User: The target is an HI1506-related protein from Thermodesulfobacteriota: MIKITSKKAGFRRCGIAHPTTATEYPDGKFTEKQLKQLQAEPMLVIEVIAGEPDTGDDAKVSTAKELIALIEQAETVEELNALLPEGEKRTTVLEAYKKRGEDLTTAAE

The starting minibinder is: SYIERAARRTVRNVRIMREMGFSEVNMMILRFRIRGIDLRIYILVYPDGSARVMVVDRGGNVRKLRASPSESESSLRRRIIRAIREVLRASQ

The predicted pose of the binder on its target:
């Protein structure tokens, strides 16, 4: 099972408009060539799921604690922006994002 | 083991992302469930081929690896296995 999320609304690849919300596809949905193309797209976040998850819907979404930990260790603004989910609304995540961005900008002089 | 399989899959995807030759940083997220613990592995590959591999659990326990373009796949795989074990230990 492959989960695909676009960083940008309206992004199209392999004949599909990829939404900013994660969409799951069965393994047979894409050819090997198409999978390589999708994995090559910098605008797409691709999750390859080993086996079926046996937890509920909350296991499918990164927690605020996960994202904050990653954000606090981001080394560049480019990395930081890649980590932030499109349309993120959680205040604690947004606050960590803003603080880290300020720290990185200051360090860049 | 599931840990070994997760590490091998991670290394394979680092290689694939490097081969694609992106002009900007590219990210992939792998999701695993090991010993009842949900883990995510974030892969970042920069245009120069350097990589960041971050193993994280739901609670924010994280191990971040910096991999140079010249690091062997076997070396990186062993480091990822250790990182997964460290996060699993911290999660318990």
């Amino acid at each position: 099972m492959i989960k695909i999320t676009s960083k940008k609304a309206g992004f199209r690849r392999c004949g599909i408009a990829h939404p900013t919300t994660a969409t799951e596809y069965p393994d047979g949905k894409f050819t090997e060539k198409q999978l390589k193309q999708l994995q090559a797209e910098p605008m797409l976040v691709i999750e390859v799921i080993a086996g079926e998850p046996d937890t509920g819907d909350d296991a499918k979404v990164s927690t605020a604690k996960e994202l904050i930990a990653l954000i606090e260790q981001a080394e560049t603004v480019e990395e930081l922006n890649a980590l932030l989910p499109e349309g993120e609304k959680r205040t604690t995540v947004l606050e960590a994002y803003k603080k880290r961005g300020e720290d990185l900008t200051t360090a860049a002089e | 083991s599931y840990i070994e399989r997760a590490a091998r899959r991670t290394v394979r995807n680092v290689r694939i992302m490097r081969e694609m030759g992106f002009s900007e940083v590219n990210m992939m997220i792998l999701r695993f469930r090991i010993r009842g613990i949900d883990l995510r592995i974030y892969i970042l590959v920069y245009p120069d081929g350097s990589a960041r591999v971050m193993v994280v659990d739901r609670g924010g326990n994280v191990r971040k690896l910096r991999a140079s373009p010249s690091e062997s796949e076997s070396s990186l795989r062993r480091r990822i296995i250790r990182a997964i074990r460290e996060v699993l230990r911290a999660s318990q």

Where do they meet?

Advisor: The binder's first strand pairs with the target strand around Ile46 and Glu47. Its sheet covers target Leu70 and Leu83, bordered by acidic Glu66, Glu75 and Glu79. All structures and binding outcomes here are computed rather than measured.

User: Binder Leu30 contacts target Val48, while Gly59 and Gly60 skim target Lys65. How would binding shift with L30F, G59L and G60P?

Advisor: It would likely weaken greatly. Phe30 keeps its contact and Pro60 meets target Lys65 and Glu66, but hydrogen bonds to target Gln39 and Glu78 disappear. Replacing both glycines may strain the turn.

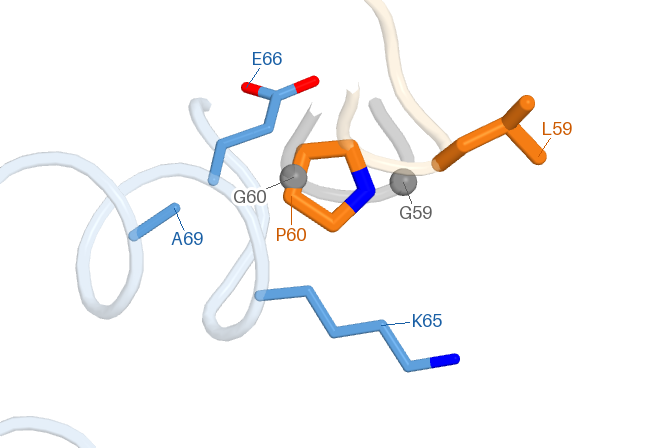
G60P and G59L by target Lys65, Glu66 and Ala69, with old side chains gray, new ones orange and target residues blue. Here and below, any dashes link polar atoms that lie close in one sampled model; some don't hold up in repeat predictions, and the text doesn't count them.

User: Binder Ile16 grazes target Gln39, Leu30 meets Val48, and Val56 rests against Glu66 and Leu70. Do I16V, L30D and V56Y make a stronger binder, a weaker one, or neither?

Advisor: A far weaker one is predicted, with no reliable placement on the target. Charge beside target Val48 or crowding by tyrosine could be responsible.

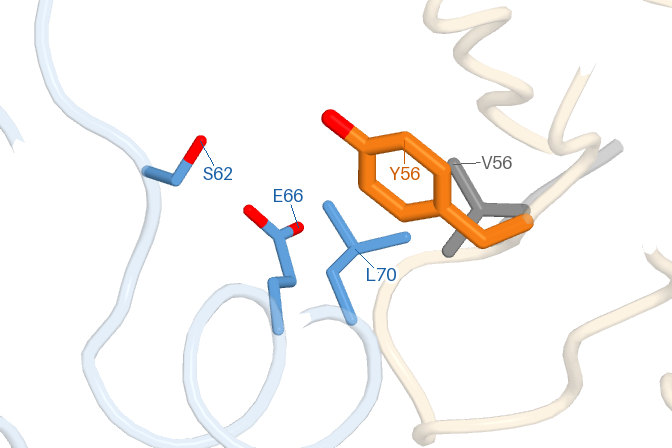
V56Y by target Ser62, Glu66 and Leu70.

User: Binder Glu24 brushes target Glu78, which Val25 holds through a backbone hydrogen bond. Are E24R and V25I positive, negative or null for affinity?

Advisor: Positive, most likely, so this variant becomes the baseline for further replacements. Ile25 keeps the bond and also reaches target Glu79. Arg24 makes little contact but may relieve charge repulsion.

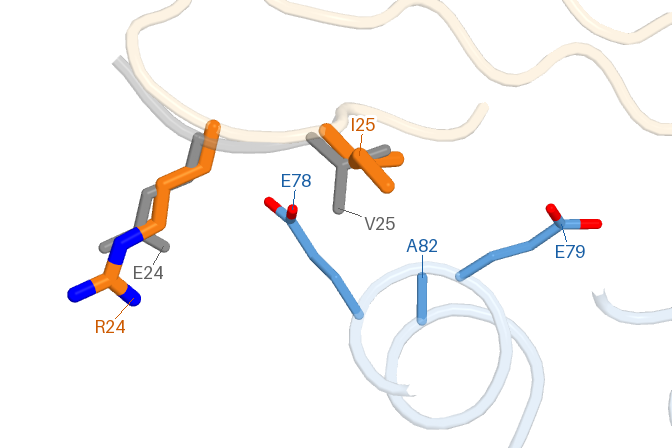
V25I and E24R by target Glu78, Glu79 and Ala82.

User: Binder Arg9 contacts target Val48 and Ala50, Asp38 skims Ala59, and Arg40 bonds to Ala59, Lys60, Ser62 and Glu66. What happens with R9I, D38N and R40K?

Advisor: Predicted affinity holds steady, and the baseline stays. Ile9 and Asn38 make little contact. Lys40 loses the hydrogen bonds but keeps the salt bridge to target Glu66, which may be what matters.

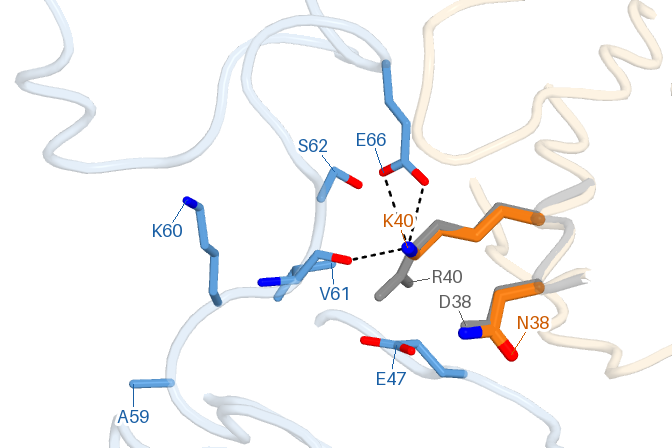
R40K and D38N by target Ala59, Ser62 and Glu66.

User: Binder Met28 touches target Gln39, and Arg52 pairs with Glu75. How would binding respond to M28I and R52V, plus R40K and G59D?

Advisor: It would likely weaken. Ile28, Val52 and Asp59 hardly reach the target, while Lys40 still pairs with target Glu66. Losing Arg52's salt bridge is a plausible cause.

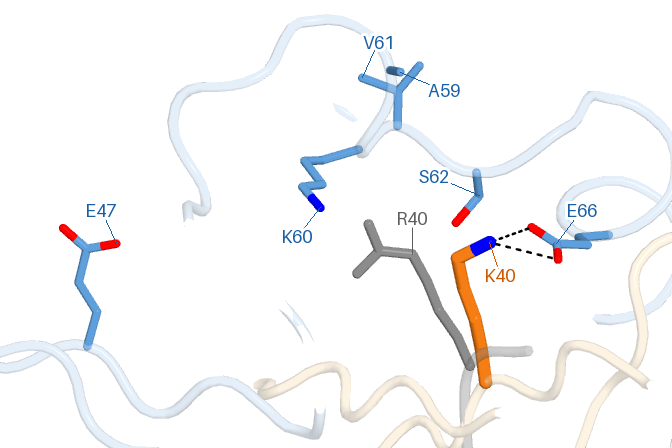
R40K by target Ala59, Ser62 and Glu66.

User: Binder Ile25 lies against target Glu78 and Glu79, and Arg58 hydrogen-bonds to target Asp58 and Thr63. Stronger, weaker or unchanged with I25L, M28I and R58D?

Advisor: Much weaker in the prediction, which finds no dependable arrangement. The new aspartate may be repelled by this acidic region.

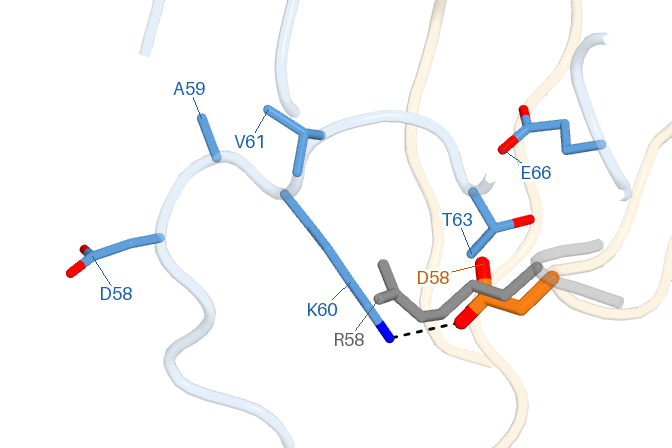
R58D by target Asp58, Thr63 and Glu66.

User: Binder Asn26 bonds to target Gln39's backbone, Gly36 grazes Glu52, and Arg52 pairs with Glu75. How do N26T, G36R and R52K rate?

Advisor: Strongly negative, most likely. Arg36's backbone bonds to target Glu52, and Lys52 engages target Gln73, Glu75 and Glu79. However, Thr26 loses its hydrogen bond and binder Lys64 releases Gln73 and Glu79, perhaps outweighing those gains.

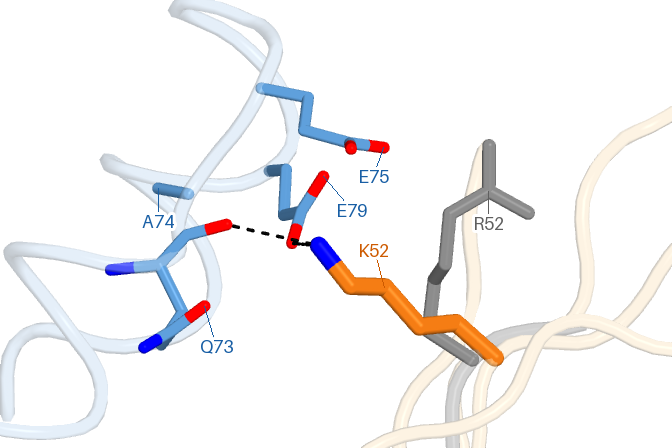
R52K by target Gln73, Glu75 and Glu79.

User: Binder Leu30, Phe32 and Arg58 contact target Val48, Ala50 and Thr63, respectively. What do L30T, F32L and R58S do to affinity?

Advisor: Predicted affinity falls. Thr30 and Leu32 largely let go of the target strand, and Ser58 keeps only its backbone bond to target Thr63. The smaller side chains probably cover too little surface.

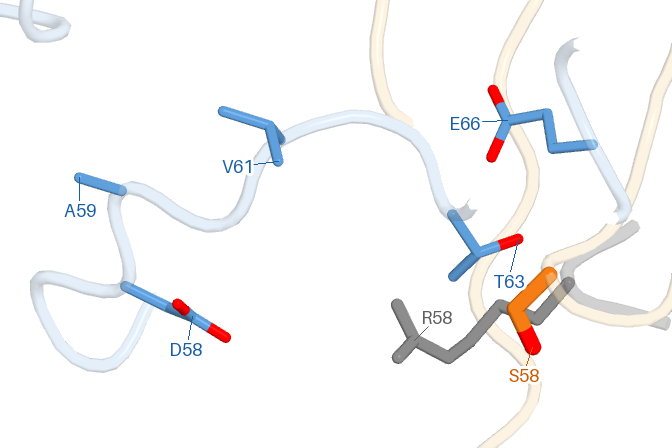
R58S by target Asp58, Thr63 and Glu66.

User: Binder Met54 and Val56 cover target Leu70, while Asp57 skims Glu66. How would binding shift with M54V, V56K and D57R?

Advisor: It would likely weaken sharply, and no trustworthy complex emerges. Shortening one side chain and charging its neighbour may spoil the nonpolar cover over target Leu70.

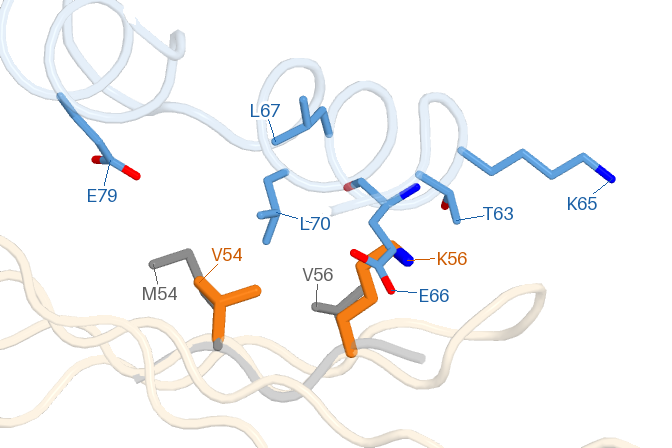
V56K and M54V laid onto the earlier design's pose, by target Glu66 and Leu70.

User: Binder Asn26, Arg33 and Arg40 engage target Gln39, Glu52 and Glu66, respectively, and Gly60 grazes Lys65. Stronger, weaker or unchanged with N26Y, R33E, R40D and G60A?

Advisor: Far weaker, by prediction, with the placement uncertain. Both charge reversals put acids near target glutamates, so repulsion is a reasonable suspect.

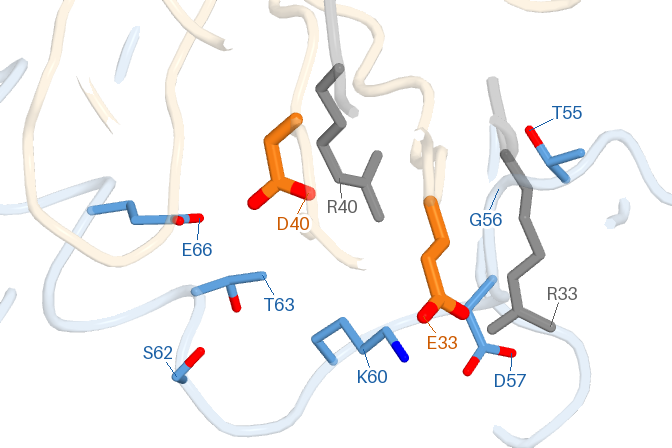
R40D and R33E by target Asp57, Ser62 and Glu66.

User: Binder Met28 meets target Gln39, while Tyr42 bonds to Ser62 and covers Leu70 and Leu83. Are M28N and Y42V positive, negative or null?

Advisor: Very negative, most likely. Asn28 has no lasting contact, and Val42 retains only target Leu70. Valine lacks tyrosine's reach and hydroxyl, which may explain part of the loss.

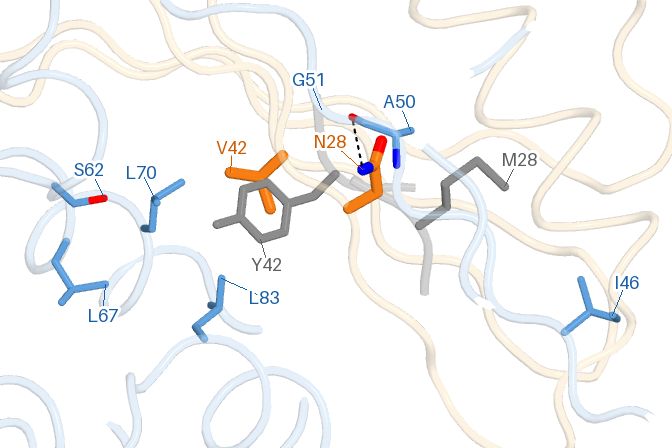
Y42V and M28N by target Ile46, Ser62, Leu70 and Leu83.

User: Binder Met54 touches target Leu70, Gly59 skims Lys65, and Lys64 bonds to Gln73, Glu75 and Glu79. What happens with M54F, G59E and K64A?

Advisor: Predicted affinity rises, making this the baseline. Phe54 spans target Leu70, Gln73 and Leu83, Glu59 forms a salt bridge with target Lys65, and Ala64 rests on target Gln73. Fuller packing and the new charge pair may outweigh the lysine's lost bonds.

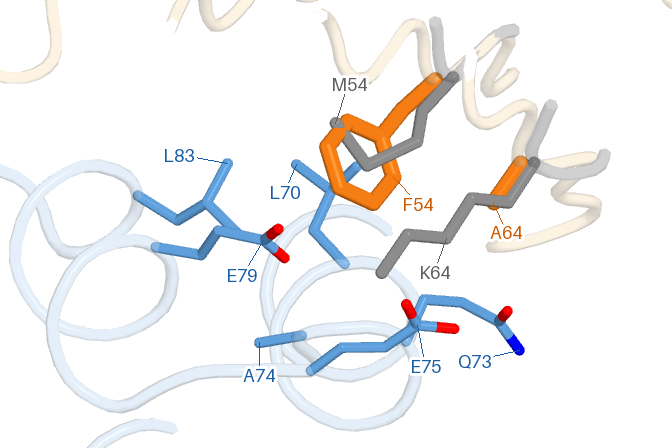
M54F and K64A by target Leu70, Gln73 and Leu83.

User: Binder Tyr2 brushes target Glu52, and Glu19 has no stable partner. How would binding respond to Y2F and E19D?

Advisor: It would probably not shift, so the baseline stays. Phe2 settles against target Glu52 and Asp19 grazes target Lys36. These conservative replacements seem too peripheral to matter.

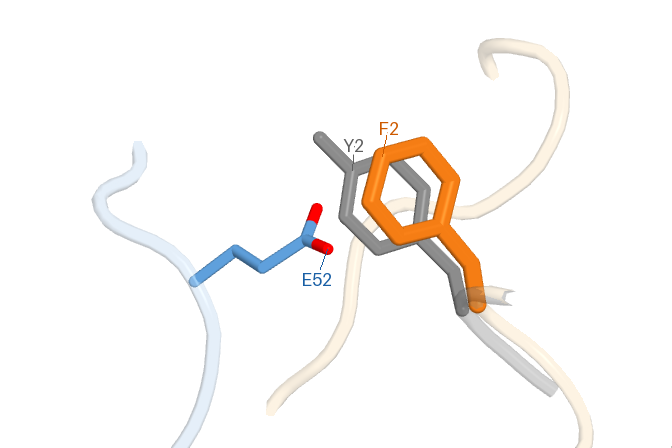
Y2F by target Glu52.

User: Binder Ile25, Leu30 and Arg58 contact target Glu78, Val48 and Thr63, respectively, while Arg33 now only skims Glu52. Stronger, weaker or unchanged with I25L, L30R, R33K and R58M?

Advisor: No real change is predicted, and none is kept. Leu25 and Lys33 behave like their predecessors, while Met58 contacts target Thr63 and Glu66. Arg30 bonds to target Ile46's backbone and still covers Val48, its long stem perhaps substituting for leucine.

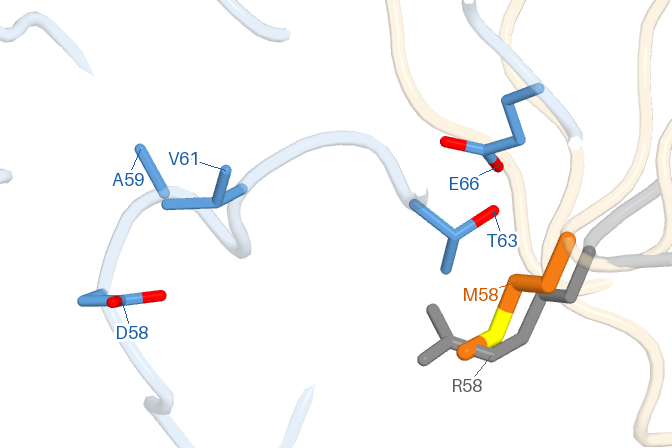
R58M by target Thr63 and Glu66.

User: Binder Tyr46 bonds to target Thr76 and Glu79, Arg52 pairs with Glu75 and Glu79, and Glu59 with Lys65. How do Y46L, R52E and E59K rate?

Advisor: Heavily negative, most likely. Leu46 loses the hydrogen bonds, binder Glu52 faces target Glu79, and Lys59 cannot pair with target Lys65. Mismatched charges probably contribute.

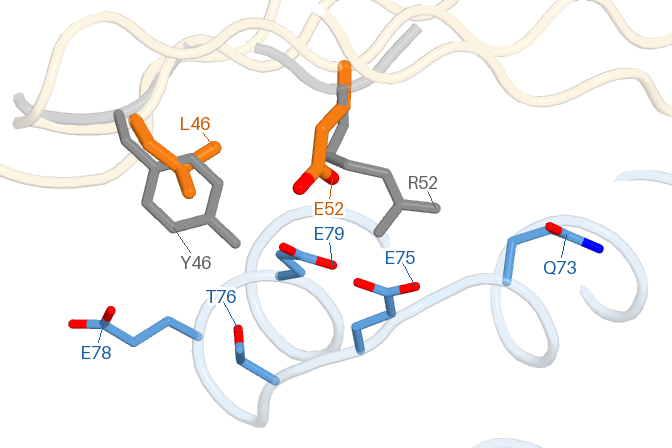
R52E and Y46L by target Glu75, Thr76 and Glu79.

User: Binder Asn13 has no steady partner, Met27 covers target Ala82 and Leu83, Tyr46 bonds to Thr76 and Glu79, and Arg58 meets Thr63. What happens with N13E, M27K, Y46K and R58L?

Advisor: Predicted affinity rises, and all join the baseline. Lys46 forms a salt bridge with target Glu79, Lys27 bonds to target Ala82's backbone, Leu58 keeps target Thr63, and Glu13 stays free. Added positive charge near the acidic helix may help, though no replacement is isolated.

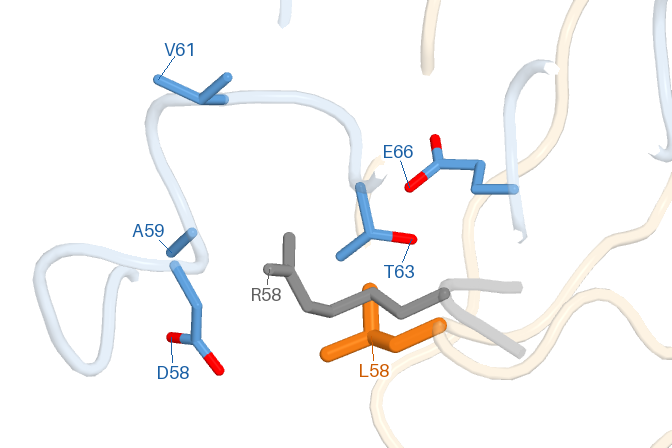
R58L by target Thr63 and Glu66.

User: Binder Ala64 touches target Gln73, and Arg66 pairs with Glu75. How would binding shift with A64S and R66T?

Advisor: It would probably not shift, leaving the baseline in place. Ser64 hydrogen-bonds to target Gln73 while Thr66 loses contact, possibly an even trade.

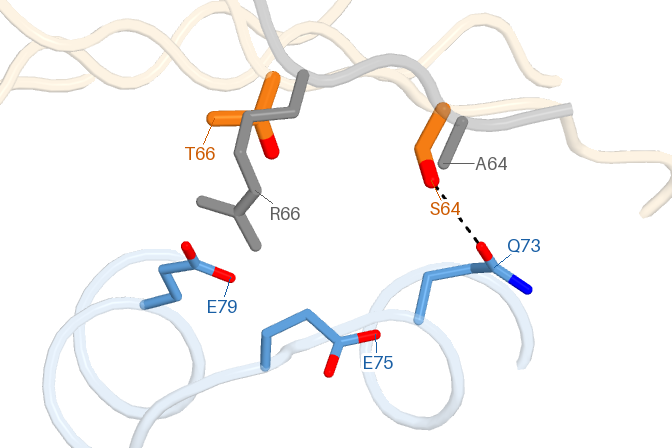
A64S and R66T by target Gln73, Glu75 and Glu79.

User: Which design comes out best?

Advisor: The one carrying N13E, E24R, V25I, M27K, Y46K, M54F, R58L, G59E and K64A. It has a confidently modelled interface and is predicted to bind far better than the start: SYIERAARRTVREVRIMREMGFSRINKMILRFRIRGIDLRIYILVKPDGSARVFVVDLEGNVRALRASPSESESSLRRRIIRAIREVLRASQ

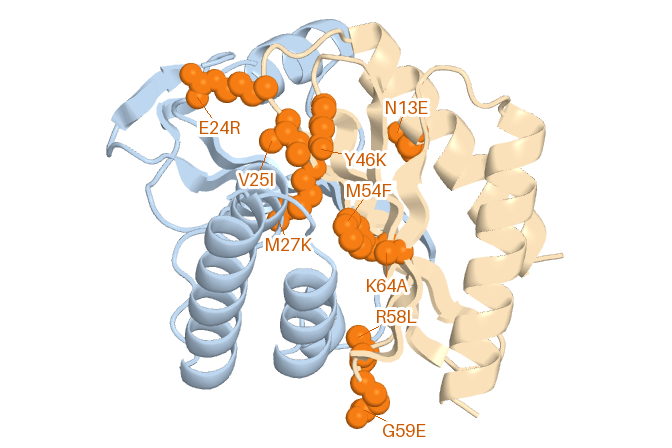
The final complex, with the target pale blue, the binder pale orange and changed side chains as orange spheres.

User: What does this target want from a binder?

Advisor: The predictions favor backbone pairing from binder Ile29, Arg31 and Arg33 to target Val48, Ala50 and Glu52. Alongside it, binder Tyr42, Leu44, Phe54 and Val56 form an aromatic and aliphatic cover over target Leu70 and Leu83.

Around that core, they favor complementary charges: arginine or lysine at binder position 40 for target Glu66, Lys46 and Arg52 for the target's Glu75 and Glu79 patch, and Glu59 for target Lys65. Binder position 58 accepts leucine, methionine or arginine against target Thr63.

They disfavor variants with acids at binder positions 30, 40, 52 or 58, tyrosine or lysine at 56, or valine at 42 or 54. Because the replacements come in groups, each single-position preference remains an inference.